Client: One histidine seems to sit at the middle of this target's binding site. The target is a hydrogenase maturation protease from an unclassified member of the Flavobacteriaceae, and the binder is a minibinder of 65 residues. What does that histidine meet?
Target: MTEPTILIAGVGNELKQDDAFGIEFVKAFRNKVKIPDHIKLMEVGIGGIHLVQELHYGYDILIMVDAVDWGEKPGHLHFKEMESVADIDDMPVFEKRTFLADMHYTNPIRALMLAKALDVLPKKIYIFGCEAKEHEDFAIGMSDVVIDAISKGIEKLANWLSIKQHEV
Starting binder: SKAEDSFLELFIEAMKMGNKEAARKRLEFFKSIADEAPDDPLAKRRSAAIDRLLKLLDSLDDDEQ

Structure prediction before any mutation:
């Protein structure tokens, strides 16, 4: 029997402080974990359309890694399943046209809405989120608390996936 | 890699410019390519997605009649 195919996608803007978490997490995960063949890592960044193109390969599970602002302490880690993705079919024509014209947003929800409309959305979608401390400015460099969360997050995600880190 | 996945990015570029005819022509071109590989699961998914985009594009042209 085959393992479910999993895409782990890091999203966010590398140039905006803690909003780099998703990209930096995926880079670190690739270096620290022995990635089995059924798992693929992708540094999406702000290229949401590229995520939708990748989903055409067919994945059972999508894990989106992102900085979040969900009201917990900076550095706090979340792992939540998304309940649903909105349909575009009910949009008025003007909204549909604008939606398609502006698809280069960094908003992961808009990218997933397109993926759903194209019938390439994975059956299971999770958000692996880290509470940001600073993310409003154009500045390279995450806060110490978010940097520290990367190592803890790698452990949590690898355990959830039942895969091993290379070594201690 | 995404090198072979240009169809969606090119479609969105045409939509950003408001050029629905260019958007349609790009979709039709990539559909013909996908349909030349009928046994490839990726090509099948691309072809089906392109059909959905063509239908969506049509709904923008004549949703009154």
């Amino acid at each position: 029997m085959t393992e479910p195919t999993i895409l782990i996608a890091g999203v966010g803007n590398e140039l905006k402080q803690d909003d780099a978490f998703g990209i930096e997490f995926v880079k670190a995960f690739r270096n620290k974990v022995k990635i089995p063949d059924h798992i693929k890592l992708m540094e999406v960044g702000i290229g949401g359309i590229h995520l939708v193109q990748e989903l055409h390969y067919g994945y059972d599970i999508l894990i989106m890694v992102d900085a979040v602002d969900w009201g917990e302490k900076p550095g706090h880690l979340h792992f939540k399943e998304m309940e649903s993705v909105a349909d575009i079919d009910d949009m008025p024509v003007f909204e549909k046209r604008t939606f398609l014209a502006d698809m280069h947003y960094t908003n992961p929800i808009r990218a997933l809405m397109l993926a759903k409309a194209l019938d390439v959305l994975p059956k299971k979608i999770y958000i692996f989120g880290c509470e940001a401390k600073e993310h409003e400015d154009f500045a390279i460099g995450m806060s110490d608390v978010v940097i520290d969360a990367i190592s803890k997050g790698i452990e949590k995600l690898a355990n959830w996936l039942s895969i091993k880190q290379h070594e201690v | 890699s995404k090198a072979e996945d240009s169809f969606l990015e090119l479609f969105i570029e045409a939509m950003k410019m408001g050029n629905k005819e260019a958007a349609r022509k790009r979709l039709e071109f990539f559909k013909s390519i996908a349909d030349e590989a009928p046994d490839d699961p990726l090509a099948k998914r691309r072809s089906a997605a392109i059909d959905r985009l063509l239908k969506l594009l049509d709904s923008l042209d004549d949703d009154e009649q």

Consultant: It is H56, on a target helix. In the starting model, the binder's F7, L42 and A49 pack against it, while the side chain of binder R45 hydrogen-bonds to the backbone of H56 and its neighbour Y57. Binder helix 1 also lays L8, I12 and M15 over nonpolar target residues such as L118, I49 and L100, and helix 3 runs alongside. Both the structures and the verdicts on binding here are computed; nothing has been measured.

Client: Take I to L at position 12 on helix 1, with A to S at position 49 on helix 3. How does that mutant do?

Consultant: It ranks better than the starting design in the predictions and becomes the parent. L12 packs on the target's I49, L100 and M103, just as I12 did. S49 stays against target H56 and adds a hydrogen bond to it, giving up A49's contact with L118. A small polar side chain probably suits the histidine, but the two substitutions aren't separated.

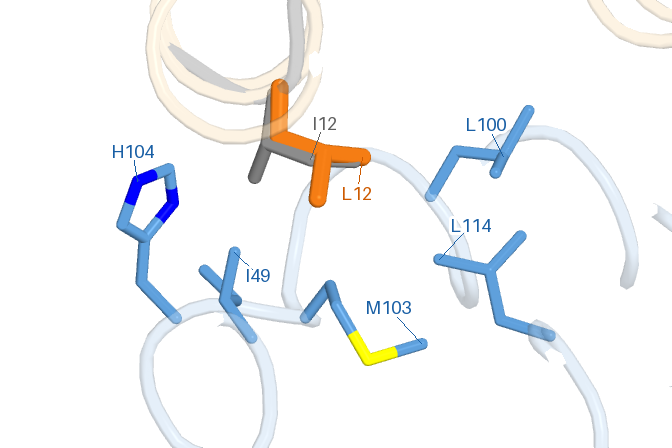
I12 (gray) and its replacement L12 (orange) beside the target's I49, L100, M103, H104 and L114 (blue). The close-ups each come from a single predicted structure, whose polar contacts are dashed; the text counts only contacts that most of the models share.

Client: Now R to I at position 52 and L to F at position 53, neighbours on helix 3?

Consultant: This mutant is predicted to bind far more weakly, so the parent stays. R52 hydrogen-bonds to the backbone of the target's A117 and packs on L118 and D119; I52 keeps only L118. F53 holds L53's contact with L118 and also reaches L100 and L114. The extra bulk at 53 may cost more than it gains, but the contacts don't settle which substitution does the harm.

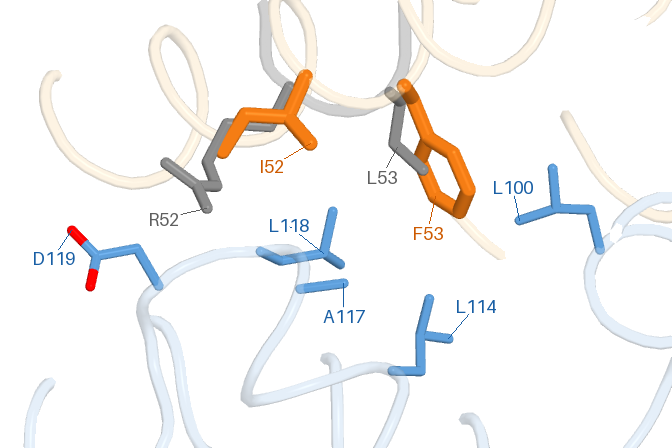
R52I and L53F, with the target's L100, L114, A117, L118 and D119.

Client: What about K to A at position 16, near the end of helix 1, and E to K at position 21 on helix 2?

Consultant: Predicted binding is unchanged, and the parent carries on. K16 packs on the target's Y105 and hydrogen-bonds to it, whereas A16 only grazes A101. Position 21 has no steady target contact with either residue. The polar link to Y105 seems to add little.

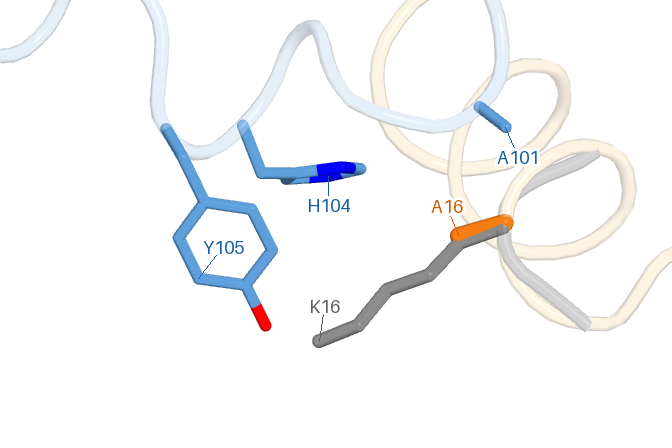
K16A, with the target's A101, H104 and Y105.

Client: And S to H at position 6, at the start of helix 1, together with D to E at position 61 on helix 3?

Consultant: Predicted binding is improved, and this mutant becomes the parent. The contacts don't explain why. H6 brushes the target's Q53 as lightly as S6 did, and position 61 has no steady contact before or after, with its negative charge kept.

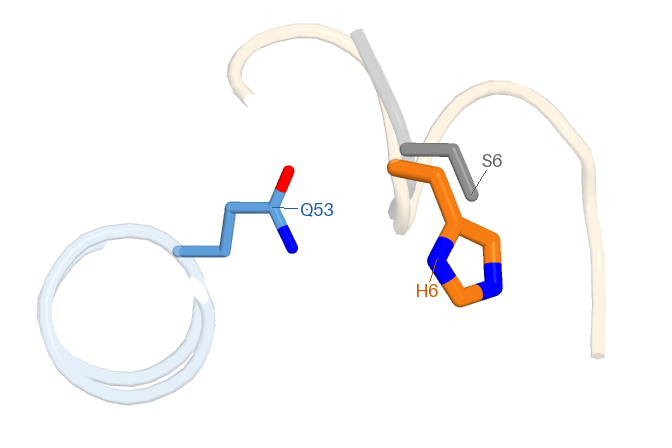
S6H, with the target's Q53.

Client: Back on helix 3, suppose R goes to K at position 52 and L to Y at position 53?

Consultant: That ranks far worse, and the parent is kept. In the parent, R52 holds the target's A117 backbone and packs on L118 and D119, while L53 packs on L118. The mutant's predicted placement is too uncertain to read new contacts from. K52 preserves the positive charge, so one suspicion falls on Y53, which brings a polar group to a nonpolar contact.

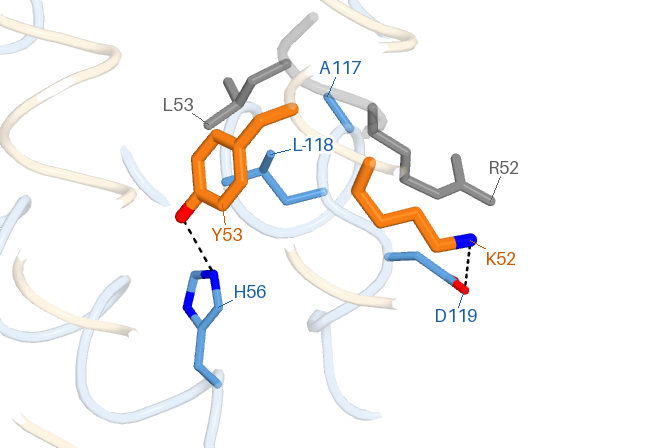
R52K and L53Y, with the target's H56, A117, L118 and D119.

Client: Consider E to I at position 9 on helix 1, plus R to H at position 46 on helix 3.

Consultant: The mutant is predicted to bind more weakly, and the parent stands. At position 9 the binder's own backbone hydrogen-bonds to the target's Q53. With I9 that bond is gone, and the side chain packs on I49 and H50 instead. H46 still packs on target H56, as R46 did. Losing the backbone bond may outweigh the new nonpolar contact, though R46H can't be excluded as a contributor.

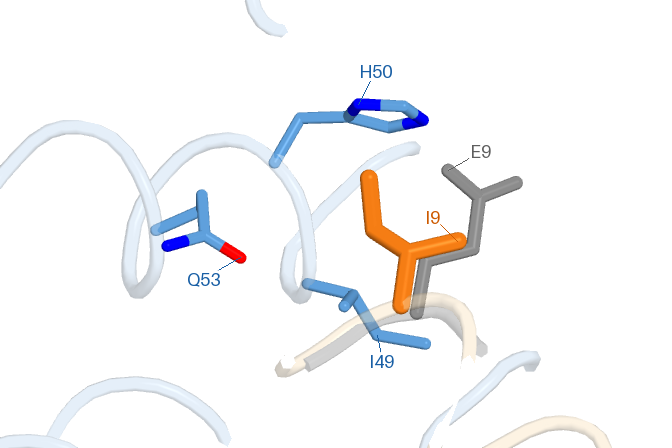
E9I, with the target's I49, H50 and Q53.

Client: Does M to R at position 15 on helix 1, with L to M at position 42 on helix 3, fare any differently?

Consultant: It ranks far worse, leaving the parent in place. M15 packs on the target's L100, which R15 hardly meets. L42 packs on both H56 and Y57; M42 keeps only Y57, and binder R46 loses H56 as well. A charged side chain is probably a poor partner for L100, but M42 may share the blame.

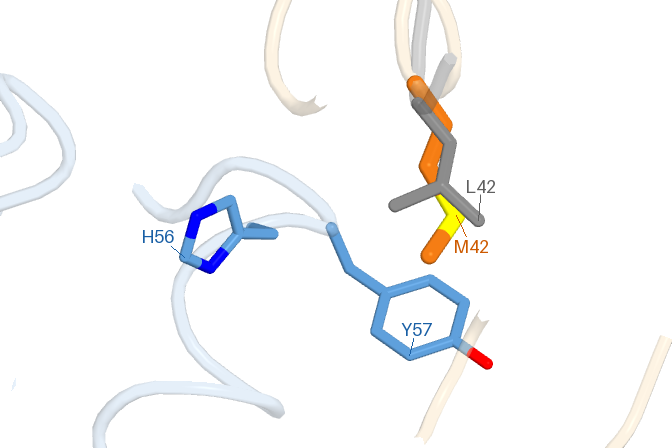
L42M, with the target's H56 and Y57.

Client: Then R to H at position 45 and L to A at position 60, both on helix 3?

Consultant: Predicted binding is much reduced, and the parent is retained. R45's side chain hydrogen-bonds to the backbone of target residues H56 and Y57 and packs on G58. H45 bonds only to the H56 backbone and packs on that residue. L60 packs on the target's K96 and R97, with a backbone hydrogen bond to R97; A60 keeps just the packing on R97. Both replacements are smaller and cover less, which may be the trouble, but their shares are unknown.

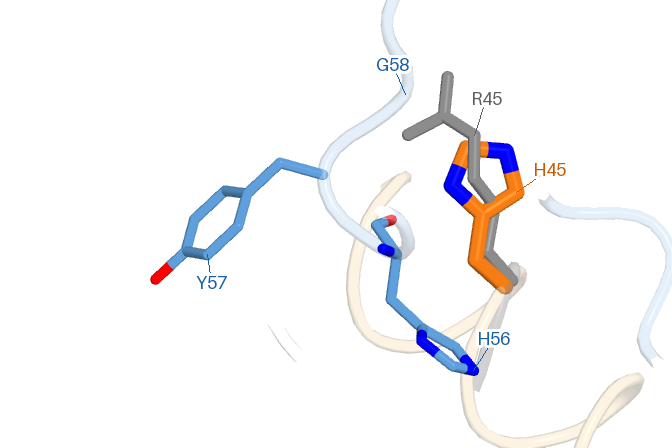
R45H, with the target's H56, Y57 and G58.

Client: Here is a set of four: E to G at position 13 on helix 1, K to L at 20 and E to A at 36 on helix 2, and S to E at 59 on helix 3.

Consultant: This mutant ranks better and becomes the parent. K20 sat close to the target's R97, like charge near like charge; L20 packs on R97 instead. S59 only skimmed V93 and K96, while E59 forms a salt bridge with K96. G13 comes lightly near H104, and position 36 has no steady contact either way. The improved charge match is a likely reason, though no single substitution can be credited.

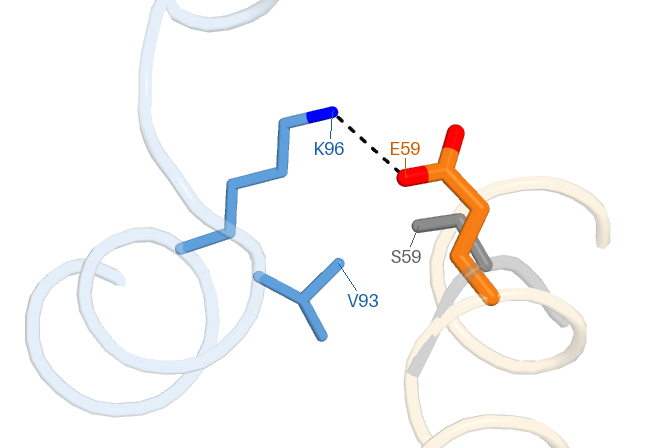
S59E, with the target's V93 and K96.

Client: What happens with D to T at position 5 on helix 1 and R to Y at position 45?

Consultant: The mutant is predicted to bind far more weakly, and the parent holds. D5's backbone bond to the target's Q53 disappears, and T5 packs on Y57. Y45 scarcely meets H56, losing R45's hydrogen bonds to the H56 and Y57 backbone. Binder L8 also loses its backbone bond to Q53, and L42 and R46 come away from H56. Tyrosine seems unable to replace the arginine's polar hold, but D5T may contribute.

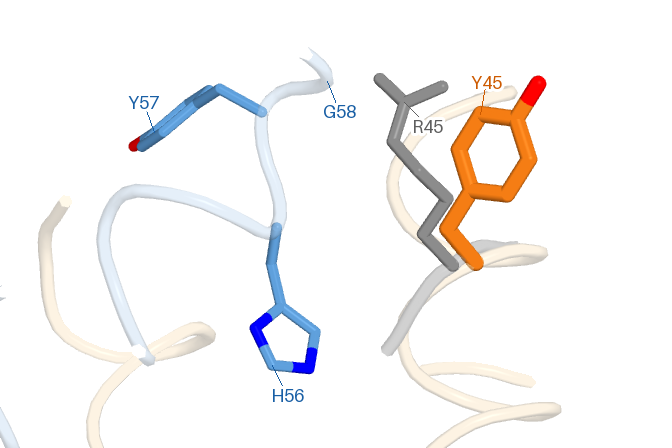
R45Y, with the target's H56, Y57 and G58.

Client: Try L to F at position 12 and L to I at position 60.

Consultant: Predicted binding is about the same, so the parent isn't replaced. F12 keeps the target's I49, L100 and M103 and adds L114, while I60 keeps R97 and adds V93. Elsewhere, binder L8 loses L114. Both substitutions stay nonpolar, which probably explains why so little changes.

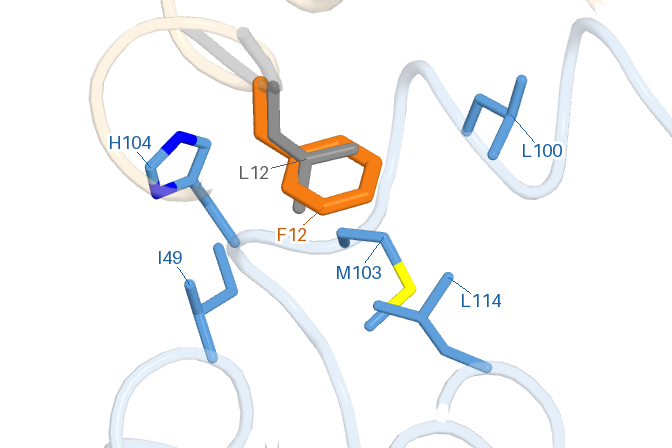
L12F, with the target's I49, L100, M103, H104 and L114.

Client: Now four together: L to F at position 20, R to D at 45, R to L at 52 and L to R at 53?

Consultant: It ranks far worse, and the parent remains. The binder is also modelled in a different pose, so contacts can't be compared like for like. F20 hardly meets the target's R97, and L52 loses the salt bridge R52 made with D119. D45 bonds to H56 and to the backbone of Q53, while R53 bonds to the backbone of F99, L100 and D102. Putting a charge where L53 had met nonpolar L118 may disfavour the original pose, but four changes came at once.

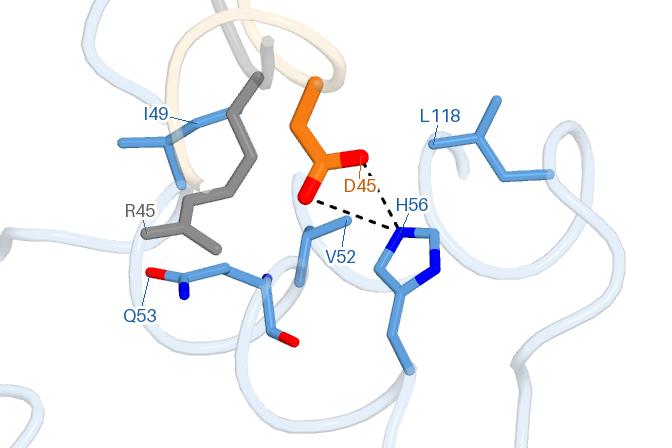
R45D, with the old binder laid onto the new pose, and the target's I49, V52, Q53, H56 and L118.

Client: And L to M at position 20, L to R at 42, L to F at 53 and L to R at 60?

Consultant: Predicted binding is strongly reduced, and the parent stays. In the parent, L20 and L60 pack on the target's R97, L42 on H56 and Y57, and L53 on L118. The model offers no dependable placement for the mutant, so its contacts can't be described. R60 would bring positive charge towards R97, a plausible source of repulsion, but the contributions can't be split.

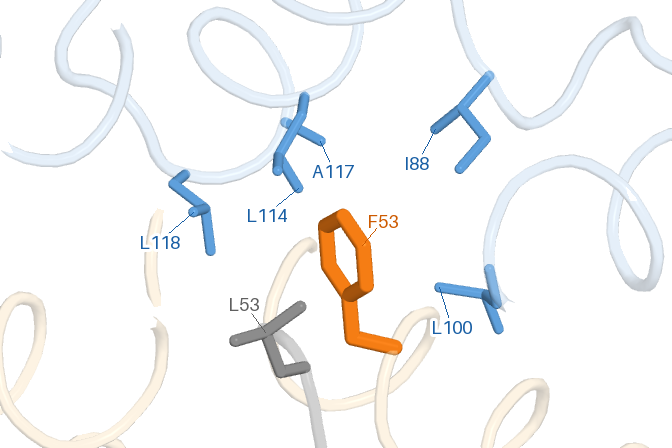
L53F, with the target's I88, L100, L114, A117 and L118.

Client: Suppose R goes to F at position 52, with L to I at position 60.

Consultant: The mutant ranks level with the parent, which is kept. F52 gives up the salt bridge to the target's D119 but packs on A117 and L118. I60 again touches V93 as well as R97. Nonpolar packing may make up for the lost charge pairing, so arginine doesn't look essential at 52.

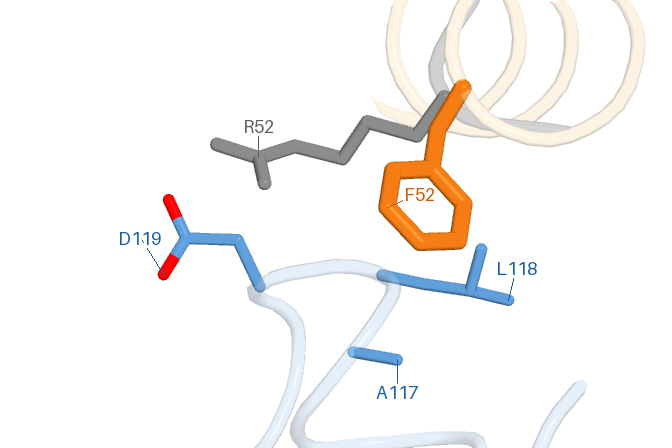
R52F, with the target's A117, L118 and D119.

Client: Next, H to N at position 6, E to D at 9 and G to A at 13 on helix 1, with D to A at 63 on helix 3?

Consultant: No real change in predicted binding, and the parent continues. D9 keeps the backbone bond to the target's Q53 and gains a hydrogen bond to H104. N6 and A13 make only light contact, like the residues they replace, and A63 still packs on V93. Binder K16 loses its contact with H104 and its bond to Y105. Keeping the main contacts probably keeps the ranking level.

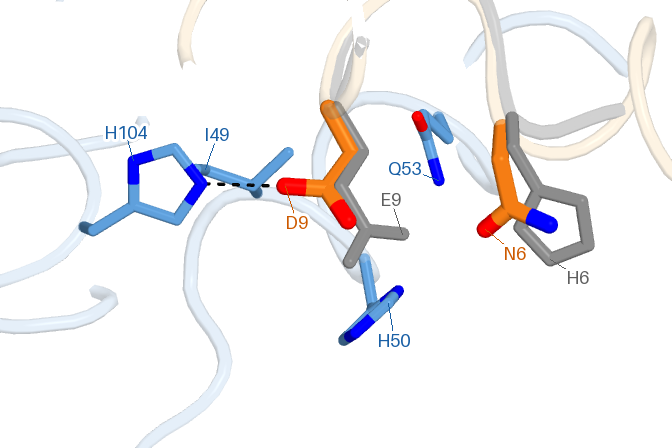
E9D and H6N, with the target's I49, H50, Q53 and H104.

Client: What of H to L at position 6, L to Q at 8, E to R at 9 and R to A at 45?

Consultant: It is predicted to bind far more weakly, and the parent stands. L8 packs on the target's I49, V52, Q53, L114 and L118, and R45 bonds to the backbone of H56 and Y57. The mutant has no trustworthy placement to compare. Polar Q8 probably suits that largely nonpolar patch badly, but losing R45 or altering E9 could matter too.

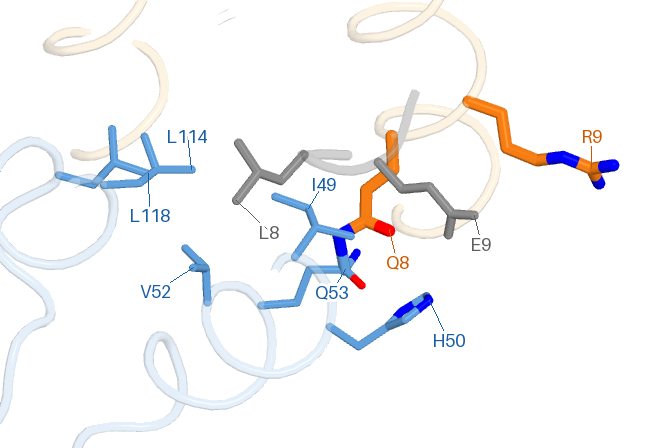
L8Q and E9R, with the target's I49, H50, V52, Q53, L114 and L118.

Client: And K to Y at position 16, with L to I at position 60?

Consultant: Predicted binding is unchanged, and so is the parent. Y16 packs on the target's Y105 but loses K16's hydrogen bond to it and the contact with H104. I60 packs on V93 and R97. Aromatic contact with Y105 may stand in for the polar one.

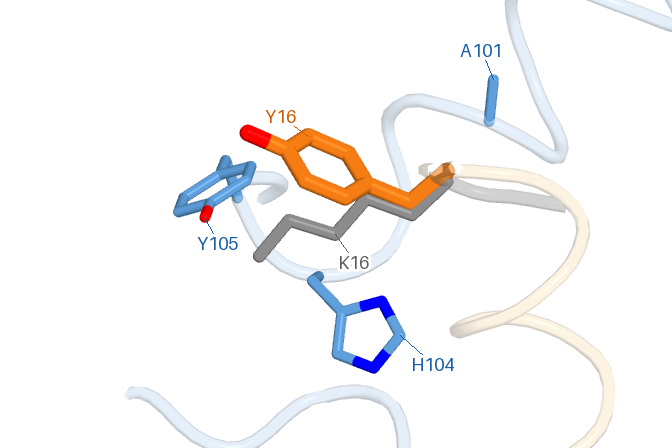
K16Y, with the target's A101, H104 and Y105.

Client: Which design comes out best overall?

Consultant: The parent carrying S6H, I12L, E13G, K20L, E36A, A49S, S59E and D61E. It is predicted to bind far more tightly than the starting design, with a confidently modelled interface.
Final binder: SKAEDHFLELFLGAMKMGNLEAARKRLEFFKSIADAAPDDPLAKRRSASIDRLLKLLDELEDDEQ

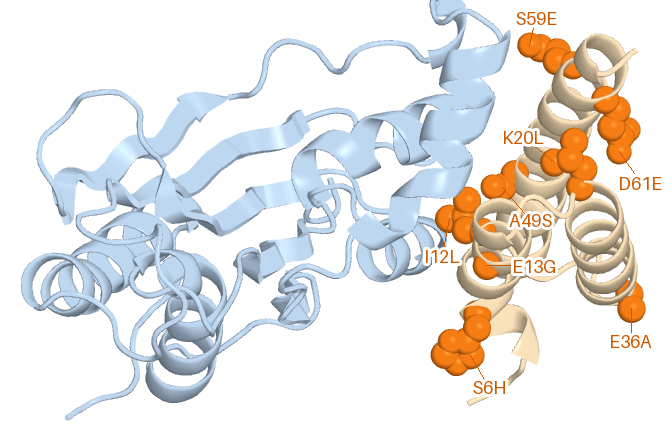
The whole final complex, with the target in pale blue, the binder in pale orange, and the side chains that differ from the start as orange spheres.

Client: So what does this target want from a binder?

Consultant: The predictions favor a nonpolar face on helix 1. L8 covers the patch around the target's V52 and L118, position 12 accepts leucine or phenylalanine against I49, L100 and M103, and M15 meets L100. Polar or charged replacements at 8 and 15 appear only in mutants that rank far worse, always with other changes. At position 9, keep the backbone bond to Q53; glutamate and aspartate both allow it.

On helix 3, arginine at 45 looks valuable for holding the H56 and Y57 backbone, since every replacement tried there ranks far worse, though never alone. Leucine at 53 is likewise the safest choice. L42 suits H56 and Y57, and serine at 49 can bond to H56. Position 52 is more forgiving: arginine pairs with D119, yet phenylalanine ranks level.

Near the target's K96 and R97, favor acidic or nonpolar side chains, such as E59 and L20, and avoid adding positive charge. Leucine or isoleucine works at 60, while alanine and arginine appear only in much weaker predicted binders. Position 16 tolerates lysine, alanine or tyrosine, so it is a poor place to look for large gains.